Interviewer: The target is the bacterial flagellar biosynthesis regulator FlaF: MQKAAFNTYAAMQKDGLTGRALEAAVLNRAANMLKECQTQWGTEGHDERFDAAVTFNQRVWTFFQAELSDPENPFPSEIKENILNLSIFIDRRLIEVLMNPAPELLSAVISINQNIAAGLMEKPDNDGTKPVAEPGTLTVSA

The starting binder is: QSEEEKYREALEKMLEKLAEKYDLDKNETRAVRSQIEQMAEHIRELKEKGYSKERIRKVFERKFSGYPYYEDFTQLIDKLLQ

Backbone model:
């Protein structure tokens, strides 16, 4: 499971993706894995898809937590704090879906991954000076 | 004085040991603190909901499998589950 997530990341690096594009591609892959699990819920291969999707998402967000804790990360402090708060939500949701499996529990994580990925692709060359796609629409009553 | 204060003091001592053991800088220590605090709060909530200690342990050990500090985290999980 960890091996599959690591292999996907390494393959994207071999294709020349770096920086924001690499991060966005990883987040879109994380979202797609959860969406495939959600749409094929309970069908043949479910346990493997579910395990892989949850594990990949846990690894991705732990990686981003470490990246956002680096003081040389160019994001404005407010943006870093907002994304770190989203990471806490995602960590909690992924644990809860392991405890109480239900496909609808994946929807918020899928949306967060997609929204952050979209925001990363909109960043300018000087990536510390503009608002990131910090979604006010991610005010979740979780 | 209070049990919350005793927990906070034990957490700080654990973080000091981790920072020395793994040569963590201030930002790495802050990130590890956040992960521990998040885990501790979540474990308490799951215990209050009535989940078994073994289910909680399995899920959190699964999450940290292969991470740096895994063995230190599993010791903390054991303490939080008491």
């Amino acid at each position: 499971m960890q091996k599959a997530a690591f292999n996907t990341y390494a393959a994207m690096q071999k294709d020349g993706l770096t920086g924001r594009a690499l991060e966005a591609a990883v987040l879109n892959r994380a979202a797609n894995m959860l969406k495939e699990c959600q749409t094929q819920w309970g069908t043949e291969g479910h346990d493997e898809r579910f395990d892989a999707a949850v594990t990949f998402n846990q690894r991705v967000w732990t990686f981003f937590q470490a990246e956002l804790s680096d003081p040389e990360n160019p994001f404005p402090s407010e943006i870093k704090e907002n994304i770190l708060n989203l990471s806490i939500f995602i960590d909690r949701r992924l644990i809860e879906v392991l405890m109480n499996p239900a496909p609808e529990l994946l929807s918020a994580v899928i949306s967060i991954n997609q929204n952050i990925a979209a925001g990363l692709m909109e960043k300018p060359d000087n990536d510390g000076t503009k608002p990131v796609a910090e979604p006010g629409t991610l005010t979740v009553s979780a | 004085q209070s049990e919350e204060e005793k927990y906070r003091e034990a957490l700080e001592k654990m973080l000091e040991k981790l920072a020395e053991k793994y040569d963590l800088d201030k930002n790495e220590t802050r990130a590890v603190r956040s992960q521990i605090e998040q885990m501790a709060e979540h474990i308490r909530e799951l215990k209050e909901k009535g989940y078994s200690k073994e289910r909680i342990r399995k899920v959190f050990e699964r999450k940290f499998s292969g991470y740096p500090y895994y063995e230190d985290f599993t010791q903390l999980i054991d303490k939080l589950l008491q």

Designer: Every structure and binding effect here is computed, not measured.

Interviewer: Weaker or stronger: the binder with Q38N?

Designer: Weaker, in the prediction. Gln38, in the binder's second helix, rests against the target's Ile88. Asparagine keeps the amide but is one carbon shorter, and it hydrogen-bonds to the target's Arg92 instead. That bond apparently does not make up for the lost packing, so the parent sequence, our best so far, remains the starting one.

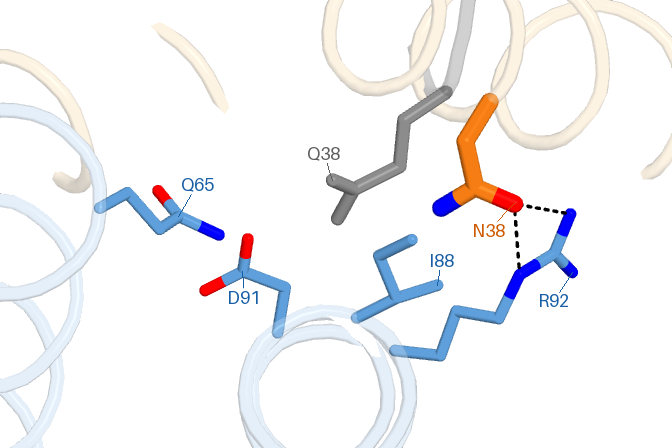
Q38N is shown with the old side chain in gray, the new one in orange, and the target's Gln65, Ile88, Asp91 and Arg92 in blue. Throughout, dashed lines are the polar contacts of just the one model drawn; the description keeps to bonds found in a majority of the models.

Interviewer: Should F64Y be considered a gain-of-binding variant?

Designer: No, it is predicted to lose a great deal of binding. Phe64, in the binder's third helix, has no stable contact with the target, yet adding a hydroxyl leaves the binder without a reliable placement. Contacts do not explain this; perhaps the polar group disturbs the binder's own packing.

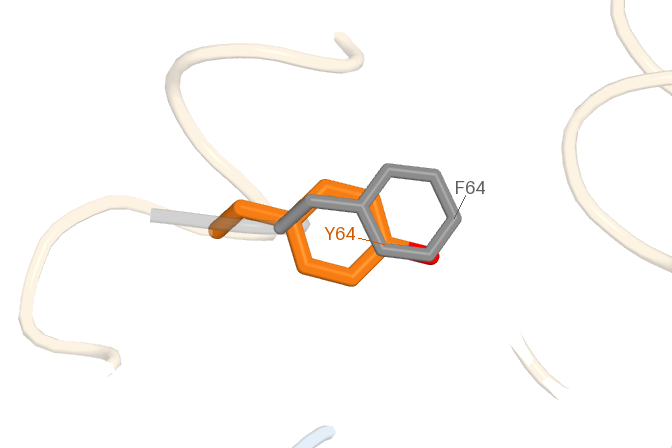
F64Y is shown with no target residue close enough to draw.

Interviewer: Is the effect of V59P on affinity positive, negative, or null?

Designer: Negative, as modelled. Valine and proline both meet the target's Ile95, Leu98 and Met99. Nearby, the target's Met99 trades packing with binder Arg55 for binder Leu46, and Arg55 gains a hydrogen bond to target Asn100. Since proline lacks a backbone amide hydrogen, strain in the binder's third helix is a plausible cost.

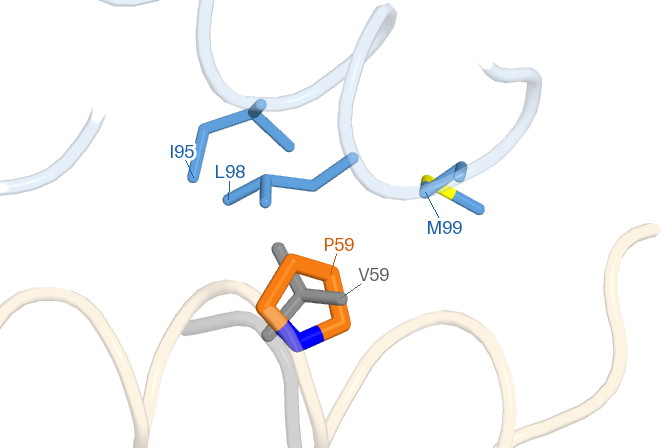
V59P is shown beside the target's Ile95, Leu98 and Met99.

Interviewer: Does the K49L variant enhance binding to the target?

Designer: No, it sharply reduces predicted binding. Lys49, in the binder's second helix, makes no lasting target contact, but replacing its charge with a hydrophobic side chain leaves the bound arrangement uncertain. The contacts offer no explanation.

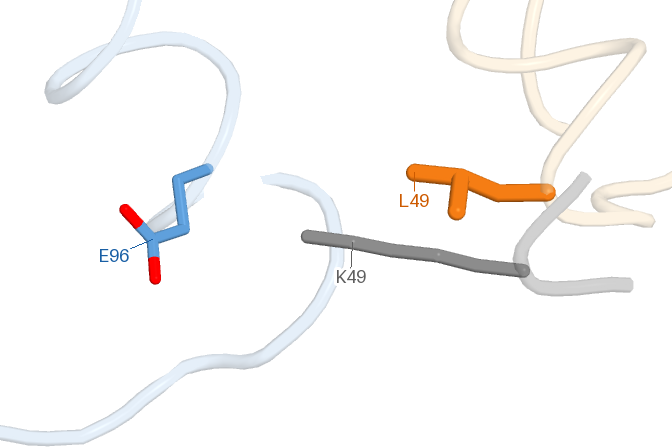
K49L is shown with the target's Glu96.

Interviewer: After the R62A mutation, does binding go down?

Designer: Yes, computed binding falls steeply. From the binder's third helix, Arg62 forms a salt bridge with target Asp51 and hydrogen-bonds to its backbone. It also bonds to the target's Thr55 and Gln58 and lies against Leu98. Alanine has neither the reach nor the charge for this network, which is probably why no convincing complex emerges.

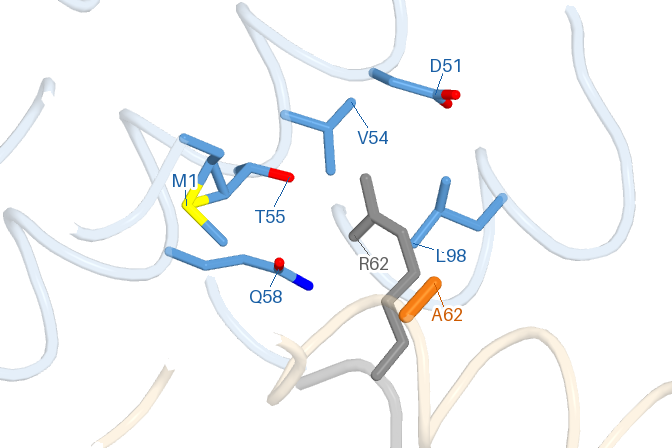
R62A is shown among the target's Asp51, Thr55, Gln58 and Leu98.

Interviewer: Is the binder with H42R weaker or stronger?

Designer: Much weaker, by prediction. His42, in the binder's second helix, sits against the target's Arg92 and Ile95. With arginine, the binder finds no dependable position. A longer, positively charged side chain may fit poorly beside the target's own arginine.

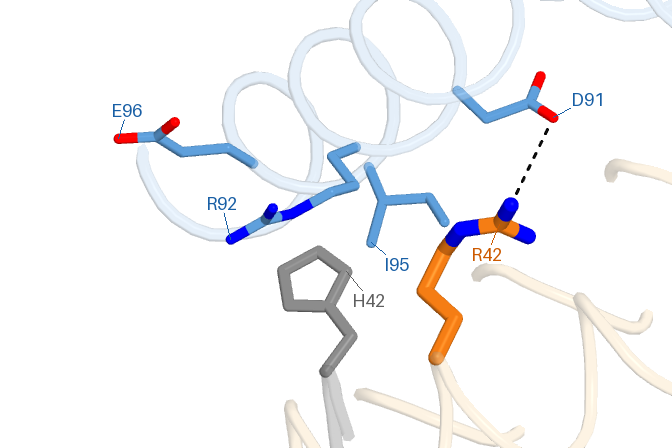
H42R is shown with the target's Asp91, Arg92, Ile95 and Glu96.

Interviewer: Does H42Q count as a gain-of-binding variant?

Designer: No, the modelled loss is large. Glutamine only grazes the target's Asp91, Arg92 and Ile95. Binder Gln38 also leaves target Ile88, and binder Arg62 loses its hydrogen bonds to the target's Thr55 and Asp51 backbone. Glutamine is neutral, which suggests that histidine's flat ring matters beyond simply avoiding charge repulsion.

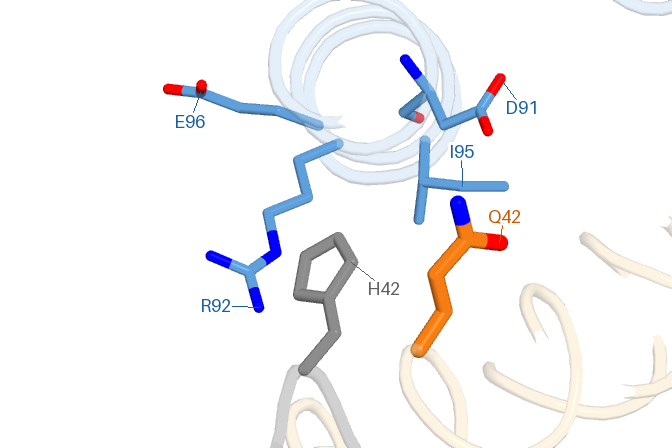
H42Q is shown with the target's Asp91, Arg92, Ile95 and Glu96.

Interviewer: Is A31F positive, negative, or null for affinity?

Designer: Positive, in the prediction. Ala31, in the binder's second helix, only brushes the target's Ser69. Phenylalanine extends across the target's Gln65, Ala66 and Ser69, probably covering helical surface that a methyl group cannot reach. A31F joins the parent sequence.

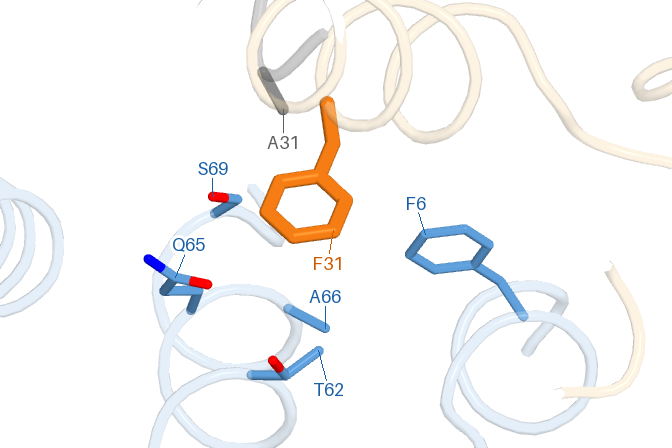
A31F is shown near the target's Thr62, Gln65, Ala66 and Ser69.

Interviewer: On that new parent sequence, does F31M enhance binding?

Designer: No, it greatly reduces computed binding. Methionine still meets the target's Gln65 and Ala66 but loses Ser69. That small difference hardly explains the drop; a flexible chain may support the interface less well than a rigid ring. The binder keeps Phe31.

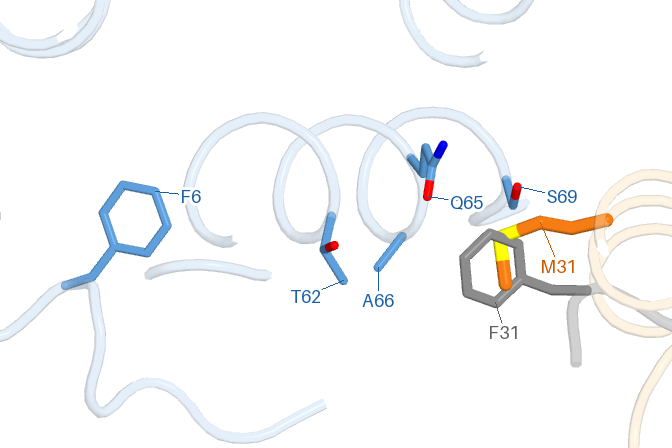
F31M is shown near the target's Thr62, Gln65, Ala66 and Ser69.

Interviewer: Does binding go down after E45D?

Designer: Yes, it is predicted to go down. Both acids form a salt bridge from the binder's second helix to target Arg92. Elsewhere, binder Arg30 and Phe31 gain contacts with target Pro71 and Thr62, respectively, while binder Arg62 loses its hydrogen bond to target Gln58. Holding the bridge with a shorter side chain may shift the binder unfavorably.

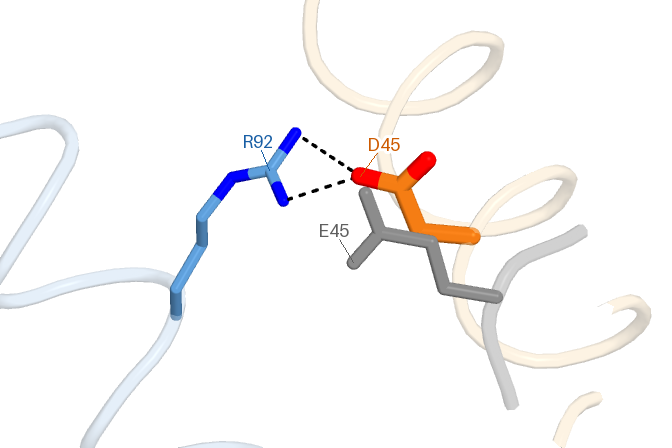
E45D is shown with the target's Arg92.

Interviewer: Weaker or stronger: the binder with Y67T?

Designer: Stronger, as modelled. Tyr67, in a binder loop, leans on the target's Thr62 and hydrogen-bonds to it, whereas threonine just skims the target's Gln2. The contacts do not explain the gain, though a smaller residue might let the loop settle more comfortably. The parent sequence now carries A31F and Y67T.

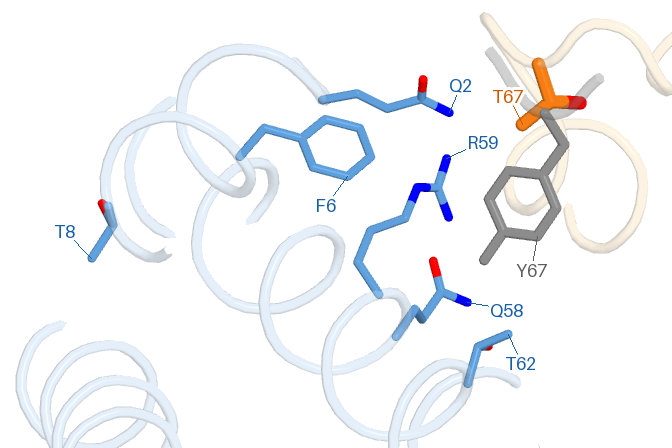
Y67T is shown with the target's Gln2, Gln58, Arg59 and Thr62.

Interviewer: Should H42N be considered a gain-of-binding variant?

Designer: No, it loses much of its predicted binding. Asparagine retains the contact with target Ile95 but not Arg92, and binder Gln38 comes away from target Ile88. As with glutamine, an amide seems a poor substitute for the histidine ring.

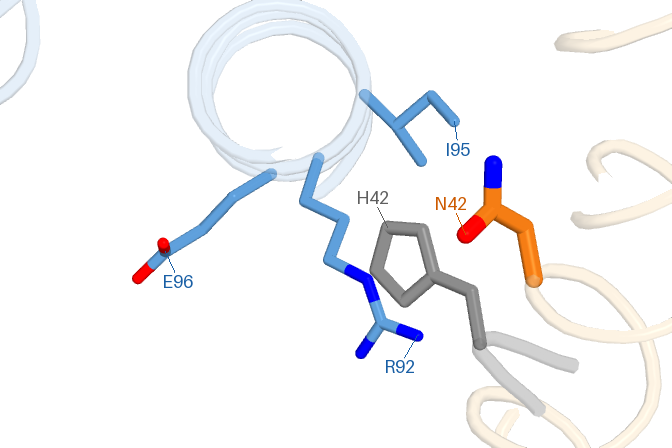
H42N is shown beside the target's Arg92, Ile95 and Glu96.

Interviewer: Is the effect of E71G positive, negative, or null?

Designer: Essentially null, by prediction. Neither glutamate nor glycine makes a consistent target contact from this spot in the binder's fourth helix. Glycine can loosen a helix, but no clear cost appears in this round. The parent sequence keeps Glu71.

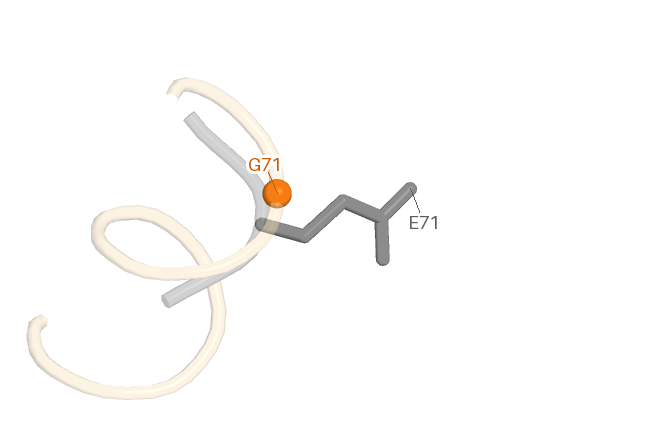
E71G is shown with no target residue near enough to draw.

Interviewer: Does the R62E variant enhance binding?

Designer: No, modelled binding is far lower. Glutamate holds none of arginine's contacts with the target's Asp51, Thr55, Gln58 and Leu98, and binder Tyr51 loses its hydrogen bond to target Asn100. Repulsion from the target's Asp51 may contribute, but the alanine round suggests that losing arginine is already costly.

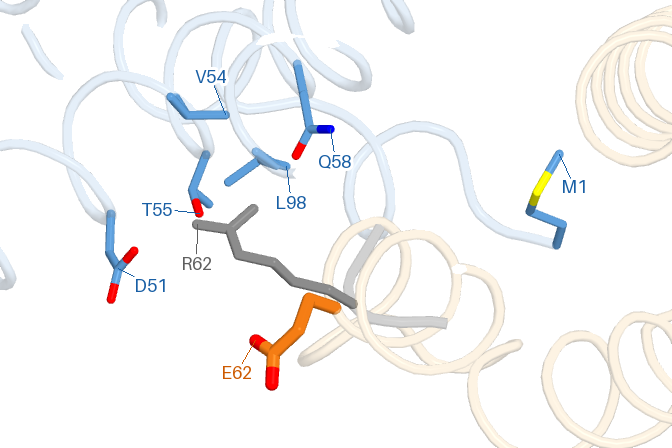
R62E is shown among the target's Asp51, Thr55, Gln58 and Leu98.

Interviewer: After the F31E mutation, does binding drop?

Designer: Yes, computed binding drops. In the current parent sequence, Phe31 covers the target's Gln65 and Ala66. Glutamate gives those up to touch and hydrogen-bond with target Ser69. That polar contact seems worth less than the ring's packing.

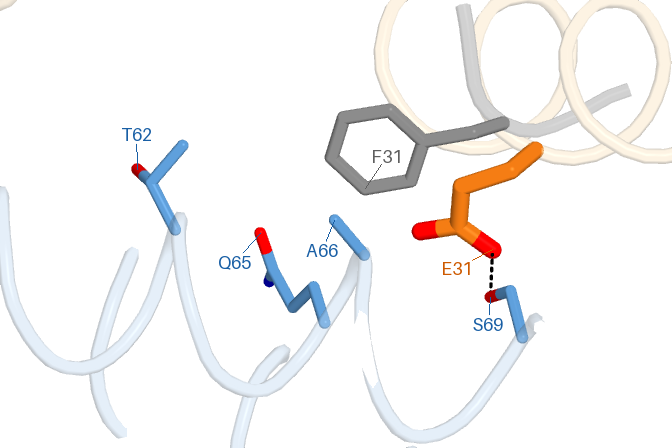
F31E is shown near the target's Thr62, Gln65, Ala66 and Ser69.

Interviewer: Is the binder with S65E weaker or stronger?

Designer: Neither; the prediction is about level. Ser65, in a binder loop, hydrogen-bonds through its backbone to the target's Gln2 and Arg59. Glutamate keeps the Arg59 bond alone. Because that bond uses the backbone, the side chain probably matters little. The parent sequence retains serine.

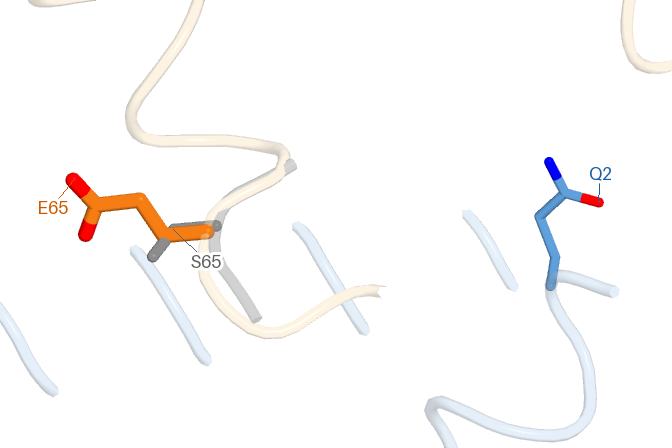
S65E is shown with the target's Gln2.

Interviewer: Is Q38F a gain-of-binding variant?

Designer: No, a large loss of binding is expected. Phenylalanine lies against the target's Asp91 and Ile95 instead of Ile88. Binder Lys63 gains a hydrogen bond to target Thr62, while binder Arg62 loses one to target Gln58. Both the shorter asparagine and this bulky ring abandon the target's Ile88, suggesting that glutamine's length and shape suit the site.

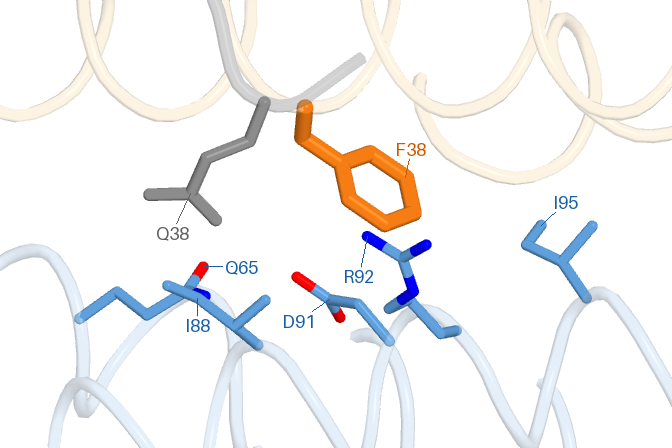
Q38F is shown with the target's Ile88, Asp91, Arg92 and Ile95.

Interviewer: Which design is best overall?

Designer: The one carrying A31F and Y67T, with a confidently modelled interface and far better predicted binding than the start. Its sequence is: QSEEEKYREALEKMLEKLAEKYDLDKNETRFVRSQIEQMAEHIRELKEKGYSKERIRKVFERKFSGTPYYEDFTQLIDKLLQ

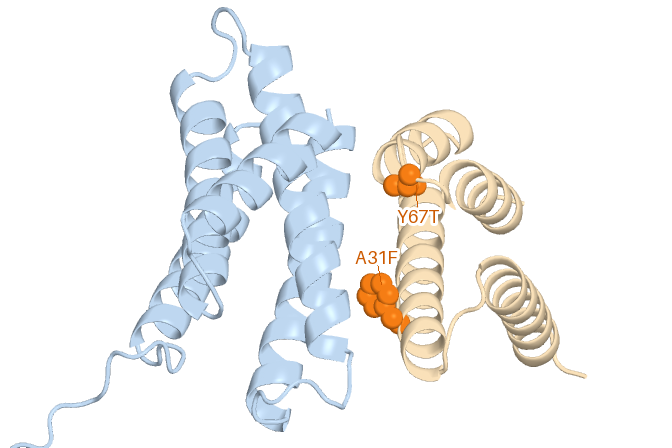
The final complex is shown with the target in pale blue, the binder in pale orange, and the A31F and Y67T side chains as orange spheres.

Interviewer: What does this target want from a binder?

Designer: Along the binder's second helix, the predictions favor an aromatic ring at 31 over the target's Gln65 and Ala66, glutamine at 38 against its Ile88, histidine at 42 against its Arg92 and Ile95, and glutamate at 45 bridging to that same arginine. In the third helix, they favor arginine at 62 for the network around target Asp51, and a nonpolar residue such as valine at 59 on the target's Ile95, Leu98 and Met99. In the binder's loop, threonine is preferred to tyrosine at 67, while 65 contributes through its backbone.

They disfavor removing or reversing the charge at binder position 62, replacing the rings at 31 and 42, shortening 38 or 45, enlarging 38, and putting proline at 59. Positions without steady target contacts need care too: E71G is tolerated, but F64Y and K49L both carry large predicted losses.